Engineer: The target is peptidyl-prolyl cis-trans isomerase-like 3, a eukaryotic member of the cyclophilin family, whose enzymes help the peptide bond before proline switch between cis and trans. The sequence used may be one domain of it.
Target: MSVTLHTDVGDIKIEVFCERTPKTCENFLALCASNYYNGCVFHRNIKGFMVQTGDPTGTGRGGSSIWAKKFEDEYSEYLKHNVRGVVSMANNGPNTNGSQFFITYGKQPHLDMKYTVFGKVIDGLETLDELEKLPVNEKTYRPLNDVHIKDITIHANPFAQ
The binder is a nanobody, numbered straight along its chain.
Starting nanobody: QVQLVETGGGLVQAGGSLRLSCAASGNILNIFIMGWYRQAPGKQRELVAAISIFGYTNYADSVQGRFTISRDNAKNAVYLQMNSLTPEDTAVYFCNAQIKLRDPSGRIYAYWGQGTQVTVSS
Where does it sit?

Analyst: On a patch built from one helical stretch of the target, E26, A30 and S34, and several loops: N35 to G39, P56 and T57, and S64 to K69. The patch mixes greasy surface with exposed backbone that can hydrogen-bond. CDR2 lies along the I66 to K69 loop, with F54 also reaching A30 and S34. CDR3 covers N35, Y36, N38 and P56, while F32 in CDR1 packs against S34 and Y36. Everything here, structures and outcomes alike, comes from computation; nothing has been measured in a laboratory.

Engineer: Start with Y56V in CDR2. Y56 packs on the target's I66 and W67. Does Y56V improve binding to the target?

Analyst: No, it is predicted to make binding much worse, so the start remains the running best. The model offers no placement of V56 it can trust. Valine is smaller and has no aromatic ring, so it probably covers I66 and W67 poorly.

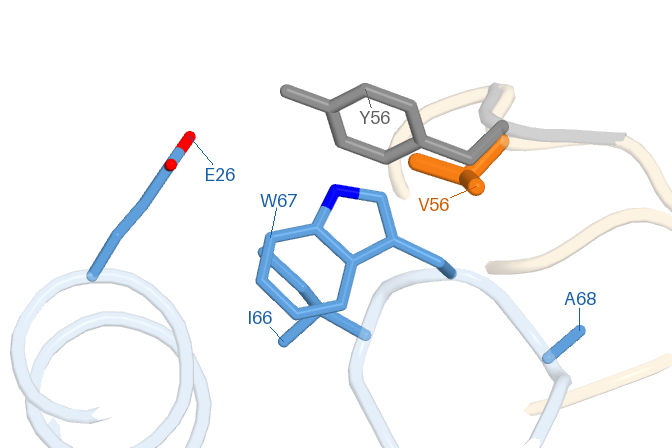
Close-up of Y56V laid onto the earlier design's pose, with the old side chain gray, the new one orange and the target's E26, I66, W67 and A68 blue. Each close-up shows one of several predicted models, with close polar atoms joined by dashes; the description keeps to bonds found in a majority of the models.

Engineer: Next, T57L+S105V. T57 in CDR2 only grazes the target's W67, and S105 in CDR3 only grazes G39. Does this mutant show enhanced affinity over the running best?

Analyst: No, diminished affinity is predicted, and the start is kept. Neither new side chain is placed reliably. Both changes put a greasy residue where a small polar one had little contact, but the pair can't say which one costs more.

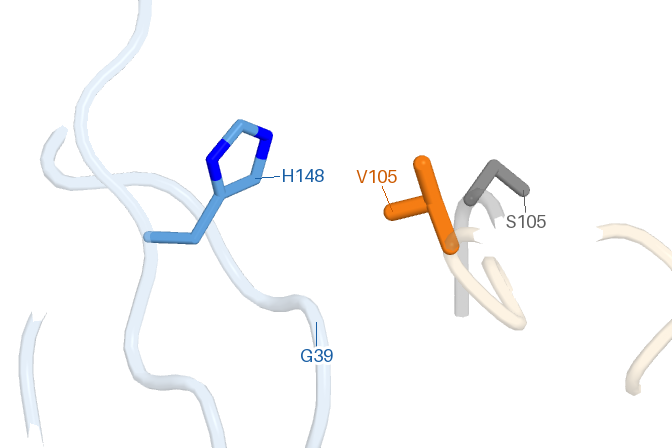
Close-up of S105V, with the target's G39 and H148.

Engineer: Now Y56L+R107T. Y56 packs on I66 and W67 of the target. R107, in CDR3, forms a salt bridge with the target's D146 but also sits near R142, a like charge. Is the pair expected to be affinity-enhancing or affinity-reducing?

Analyst: Expected to be strongly reducing; the start stands. Neither L56 nor T107 gets a dependable position. Leucine lacks tyrosine's ring and threonine lacks arginine's charge, so either loss could matter, and this mutant doesn't separate them.

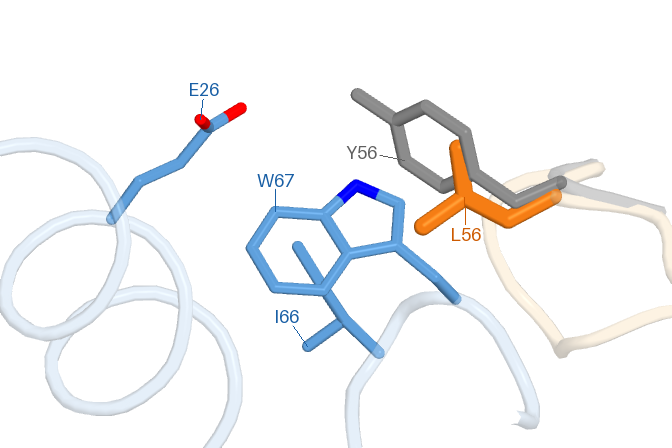
Close-up of Y56L laid onto the earlier design's pose, with the target's E26, I66 and W67.

Engineer: F54E, also in CDR2. F54 packs on the target's A30, S34 and I66. Would you expect F54E to loosen this binder's hold on the target?

Analyst: Yes, the predicted hold loosens, and the start is retained. E54 has no trustworthy placement. A likely reason is that a charged side chain is a poor substitute for an aromatic one beside A30 and I66.

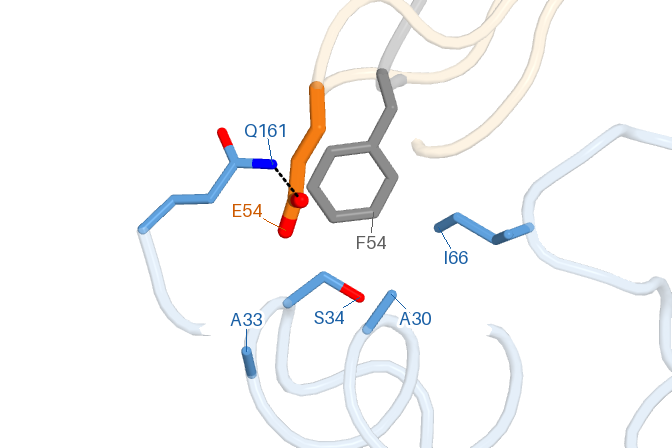
Close-up of F54E, with the target's A30, A33, S34, I66 and Q161.

Engineer: Then F32Y+G106F. F32 in CDR1 packs on the target's S34 and Y36; G106 in CDR3 just brushes N38. Does this mutant improve binding to the target?

Analyst: Yes, by a large predicted margin, and it becomes the running best. Y32 still packs on Y36 and adds a hydrogen bond to the backbone of S34. F106 makes only glancing contact with N38 and G39. The new hydrogen bond is a plausible contributor, but the two changes came together, so neither earns the credit alone.

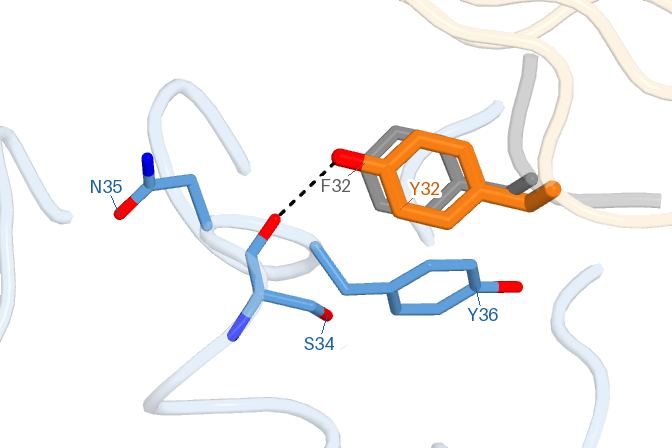
Close-up of F32Y, with the target's S34, N35 and Y36.

Engineer: On that background, Y56L by itself. Y56 now hydrogen-bonds to the target's E26 as well as packing on I66 and W67. Does Y56L show enhanced affinity over the running best?

Analyst: No, much diminished by prediction, so F32Y+G106F is kept. L56 still packs on I66 and W67, but the bond to E26 is gone and the whole pose shifts. Leucine has no hydroxyl to offer E26, which probably explains part of the loss.

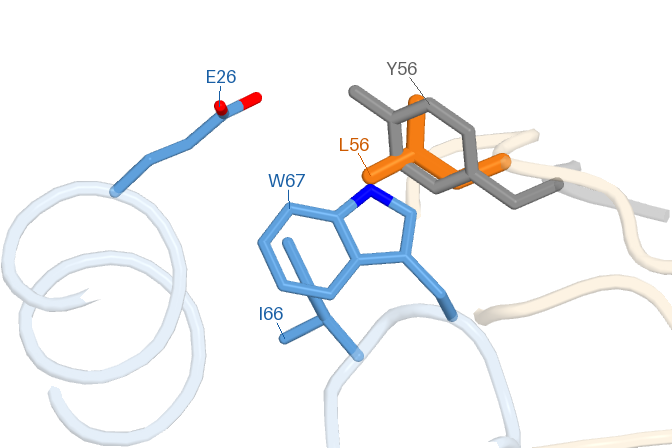
Close-up of Y56L, with the target's E26, I66 and W67.

Engineer: S52R+F54P, both in CDR2. S52 hydrogen-bonds to the backbone of the target's I66, and F54 packs on A30, S34 and I66. Is that expected to be enhancing or reducing?

Analyst: Expected to be strongly reducing, and the running best is unchanged. Neither residue is placed with confidence. Arginine is far bulkier than serine, and proline has no aromatic ring, so both contacts are at risk; their shares can't be told apart here.

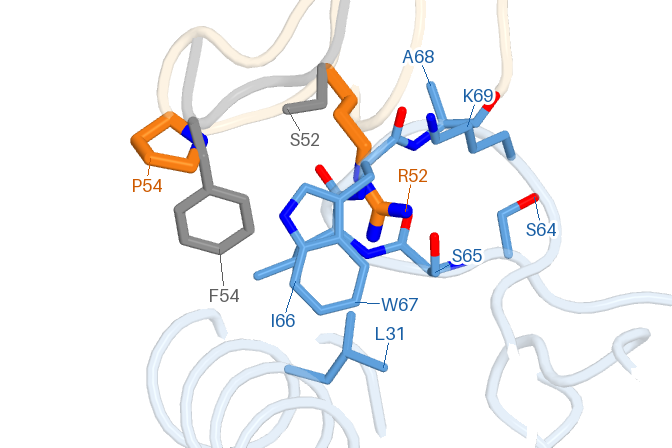
Close-up of S52R+F54P laid onto the earlier design's pose, with the target's L31, S64, S65, I66, W67, A68 and K69.

Engineer: S52N+Y56F. S52 holds the backbone of the target's I66; Y56 bonds to E26 and packs on I66 and W67. Would you expect this mutant to loosen the hold?

Analyst: Yes, the modelled hold loosens badly, and the running best stays. N52 keeps the bond to I66's backbone, but F56 packs only on W67 and can't hydrogen-bond to E26. Binder residues I33 and N58 also lose their packing on the target's A68 and K69. The missing hydroxyl may contribute, but N52 came with it.

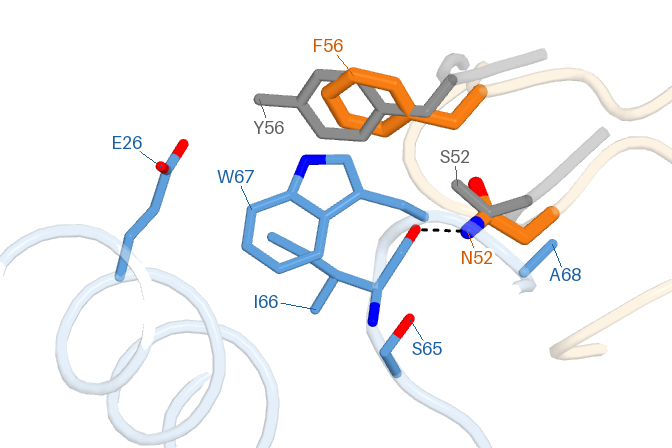
Close-up of S52N+Y56F, with the target's E26, S65, I66, W67 and A68.

Engineer: N58I, at the far end of CDR2. N58 hydrogen-bonds to the backbone of the target's A68 and packs on K69. Does N58I improve binding to the target?

Analyst: No, it's predicted to be roughly neutral, so it isn't carried forward. I58 gives up the hydrogen bond but packs on both A68 and K69. The greasy contact perhaps makes up for the lost polar one.

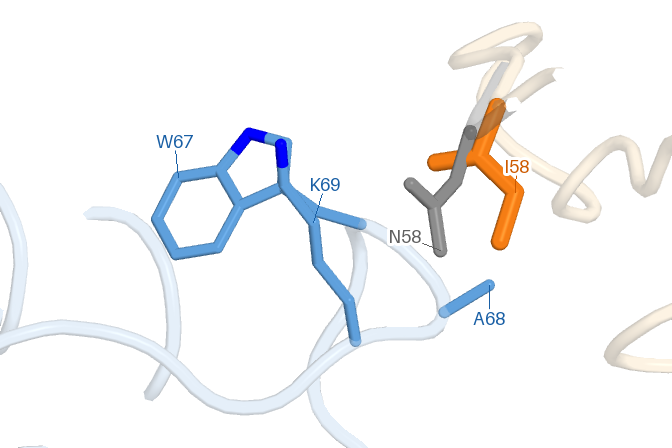
Close-up of N58I, with the target's W67, A68 and K69.

Engineer: S52N alone, then, with S52 bonded to the backbone of the target's I66. Does it show enhanced affinity over the running best?

Analyst: No, the prediction is greatly diminished affinity, and S52 stays. N52 still makes the same hydrogen bond, so the contacts don't explain the drop. Asparagine is larger than serine, and crowding is one possibility.

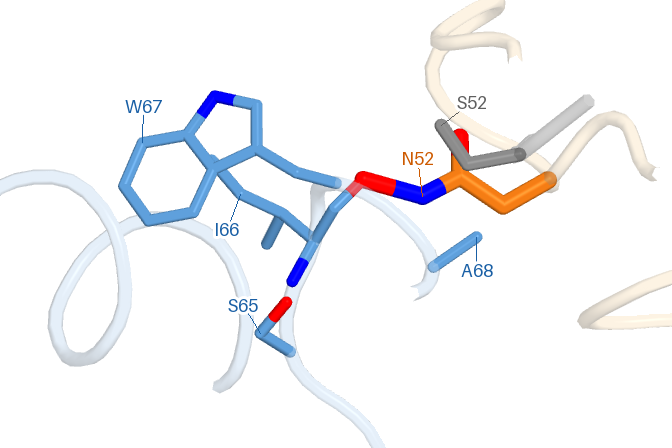
Close-up of S52N, with the target's S65, I66, W67 and A68.

Engineer: N30I+Q98E. N30 in CDR1 has no lasting contact with the target; Q98 in CDR3 hydrogen-bonds to S64. Is this mutant expected to be enhancing or reducing?

Analyst: Expected to be enhancing, and it becomes the running best, on top of F32Y+G106F. I30 merely grazes S34, and E98 keeps the bond to S64, while the binder's K100 loses its bond to the backbone of N38. Those contacts don't account for the gain, and the two changes can't be separated.

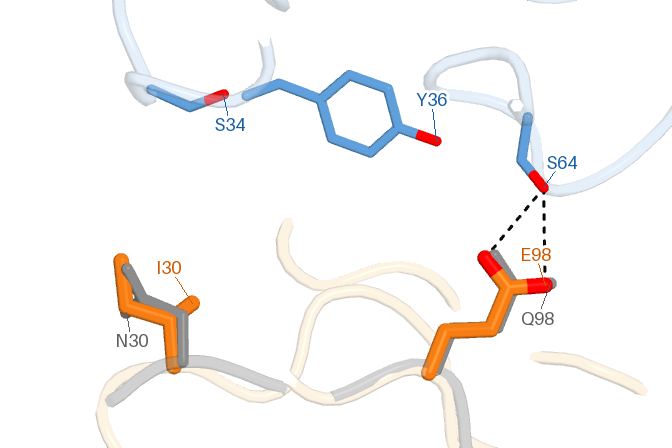
Close-up of N30I+Q98E, with the target's S34, Y36 and S64.

Engineer: I108L in CDR3. I108 packs on the target's Y36 and P56 and pairs backbone to backbone with P56. Would you expect I108L to loosen the hold?

Analyst: No, it's predicted to tighten it, and I108L joins the running best. L108 keeps those contacts and also packs on T57. Elsewhere, Y32 gains a bond to the backbone of N35, and K100 gains bonds to the backbones of Y36 and N38, though E98 loses its bond to S64. Leucine is the same size as isoleucine but differently branched, which may let it reach T57.

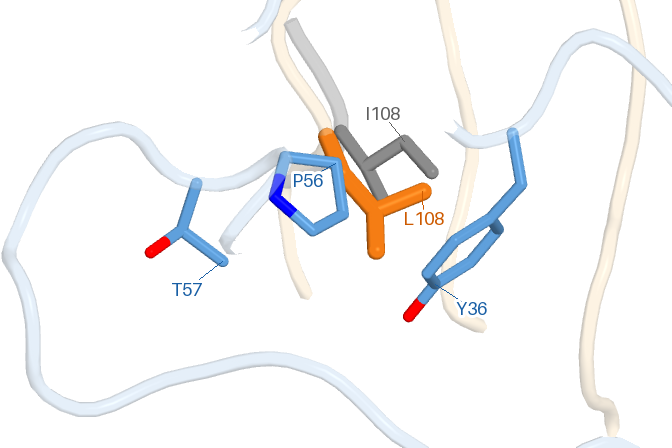
Close-up of I108L, with the target's Y36, P56 and T57.

Engineer: A50S+S105Y. A50, in CDR2, and S105, in CDR3, have only slight contact with the target's A68 and G39 respectively. Does this mutant improve binding to the target?

Analyst: No, it's predicted to make binding worse, so the running best holds. S50 still only grazes A68, and Y105 settles on nothing. N58 even gains a bond to the backbone of W67, so the contacts don't explain the loss.

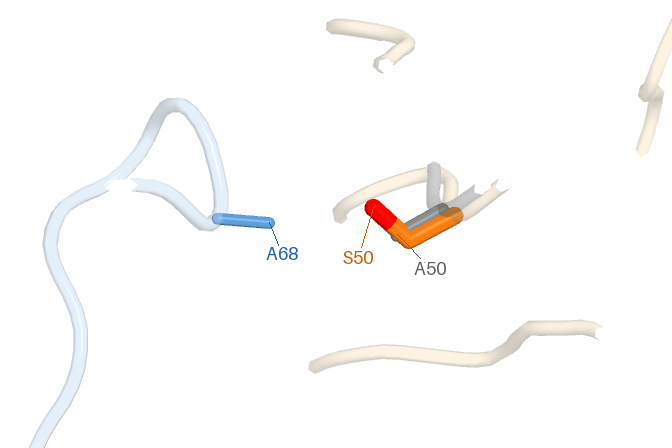
Close-up of A50S, with the target's A68.

Engineer: Y56F+E98K. Y56 bonds to the target's E26 and packs on I66 and W67; E98 now barely meets S64. Does the mutant show enhanced affinity over the running best?

Analyst: No, far lower affinity is predicted, and nothing is carried forward. F56 keeps its packing but not the bond to E26, K98 finds no stable partner, and L108 loses T57. The missing hydroxyl is a reasonable suspect, though the charge reversal at 98 may share the blame.

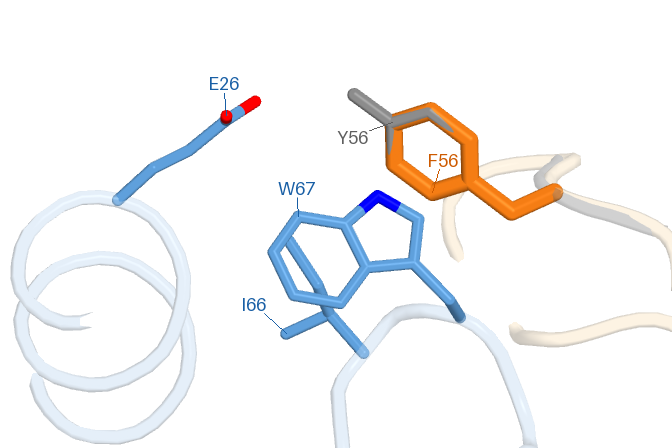
Close-up of Y56F, with the target's E26, I66 and W67.

Engineer: F54P alone. F54 packs on the target's A30, S34 and I66. Is it expected to be enhancing or reducing?

Analyst: Expected to be reducing, so F54 stays. P54 packs only on I66, and Y56 loses its bond to E26. Proline is smaller and has no aromatic ring, so it likely covers less of this surface.

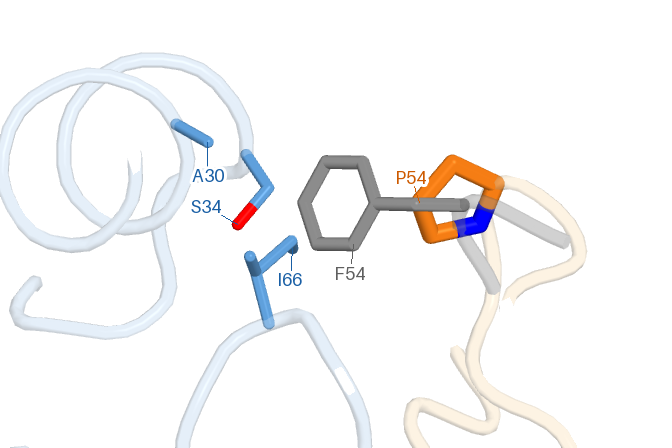
Close-up of F54P, with the target's A30, S34 and I66.

Engineer: And K100H in CDR3, where K100 hydrogen-bonds to the backbones of the target's N35, Y36 and N38. Would you expect that to loosen the hold?

Analyst: Yes, the computed hold loosens severely, and K100 is kept. H100 only skims N35, Y36, N38 and P56, and Y56 again loses E26. Histidine is shorter than lysine, so it probably can't make the same bonds.

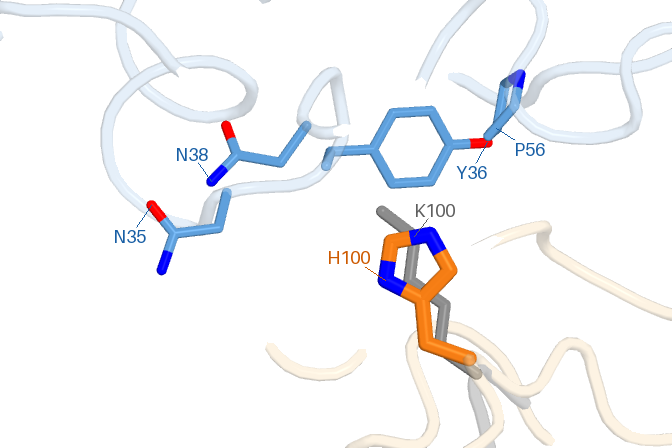
Close-up of K100H, with the target's N35, Y36, N38 and P56.

Engineer: Which design comes out on top?

Analyst: The one carrying N30I, F32Y, Q98E, G106F and I108L, predicted to bind far better than the start.
Best design: QVQLVETGGGLVQAGGSLRLSCAASGNILIIYIMGWYRQAPGKQRELVAAISIFGYTNYADSVQGRFTISRDNAKNAVYLQMNSLTPEDTAVYFCNAEIKLRDPSFRLYAYWGQGTQVTVSS

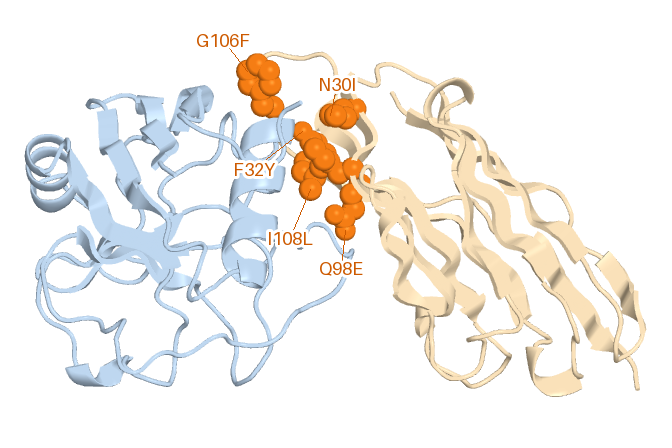
The whole final complex, with the target pale blue, the binder pale orange and the side chains that differ from the start as orange spheres.

Engineer: So what does this target want from a binder?

Analyst: The predictions favor a tyrosine at 56, packing on I66 and W67 while bonding to E26. Valine and leucine each fall far short alone, and phenylalanine was tried only alongside other changes. At 54 they favor a broad aromatic against A30, S34 and I66, not glutamate or proline. Position 52 wants to stay a small serine, since even asparagine, with its bond intact, costs a lot.

In CDR3, a long lysine at 100 suits the exposed backbone of N35, Y36 and N38, and leucine at 108 suits Y36, P56 and T57. Position 58 is more forgiving: asparagine and isoleucine come out alike. Tyrosine at 32 looks favorable beside S34, N35 and Y36, but it arrived with G106F, just as N30I arrived with Q98E, so those lessons remain tentative. Above all, avoid trading away the aromatic side chains at 54 and 56 or the lysine at 100.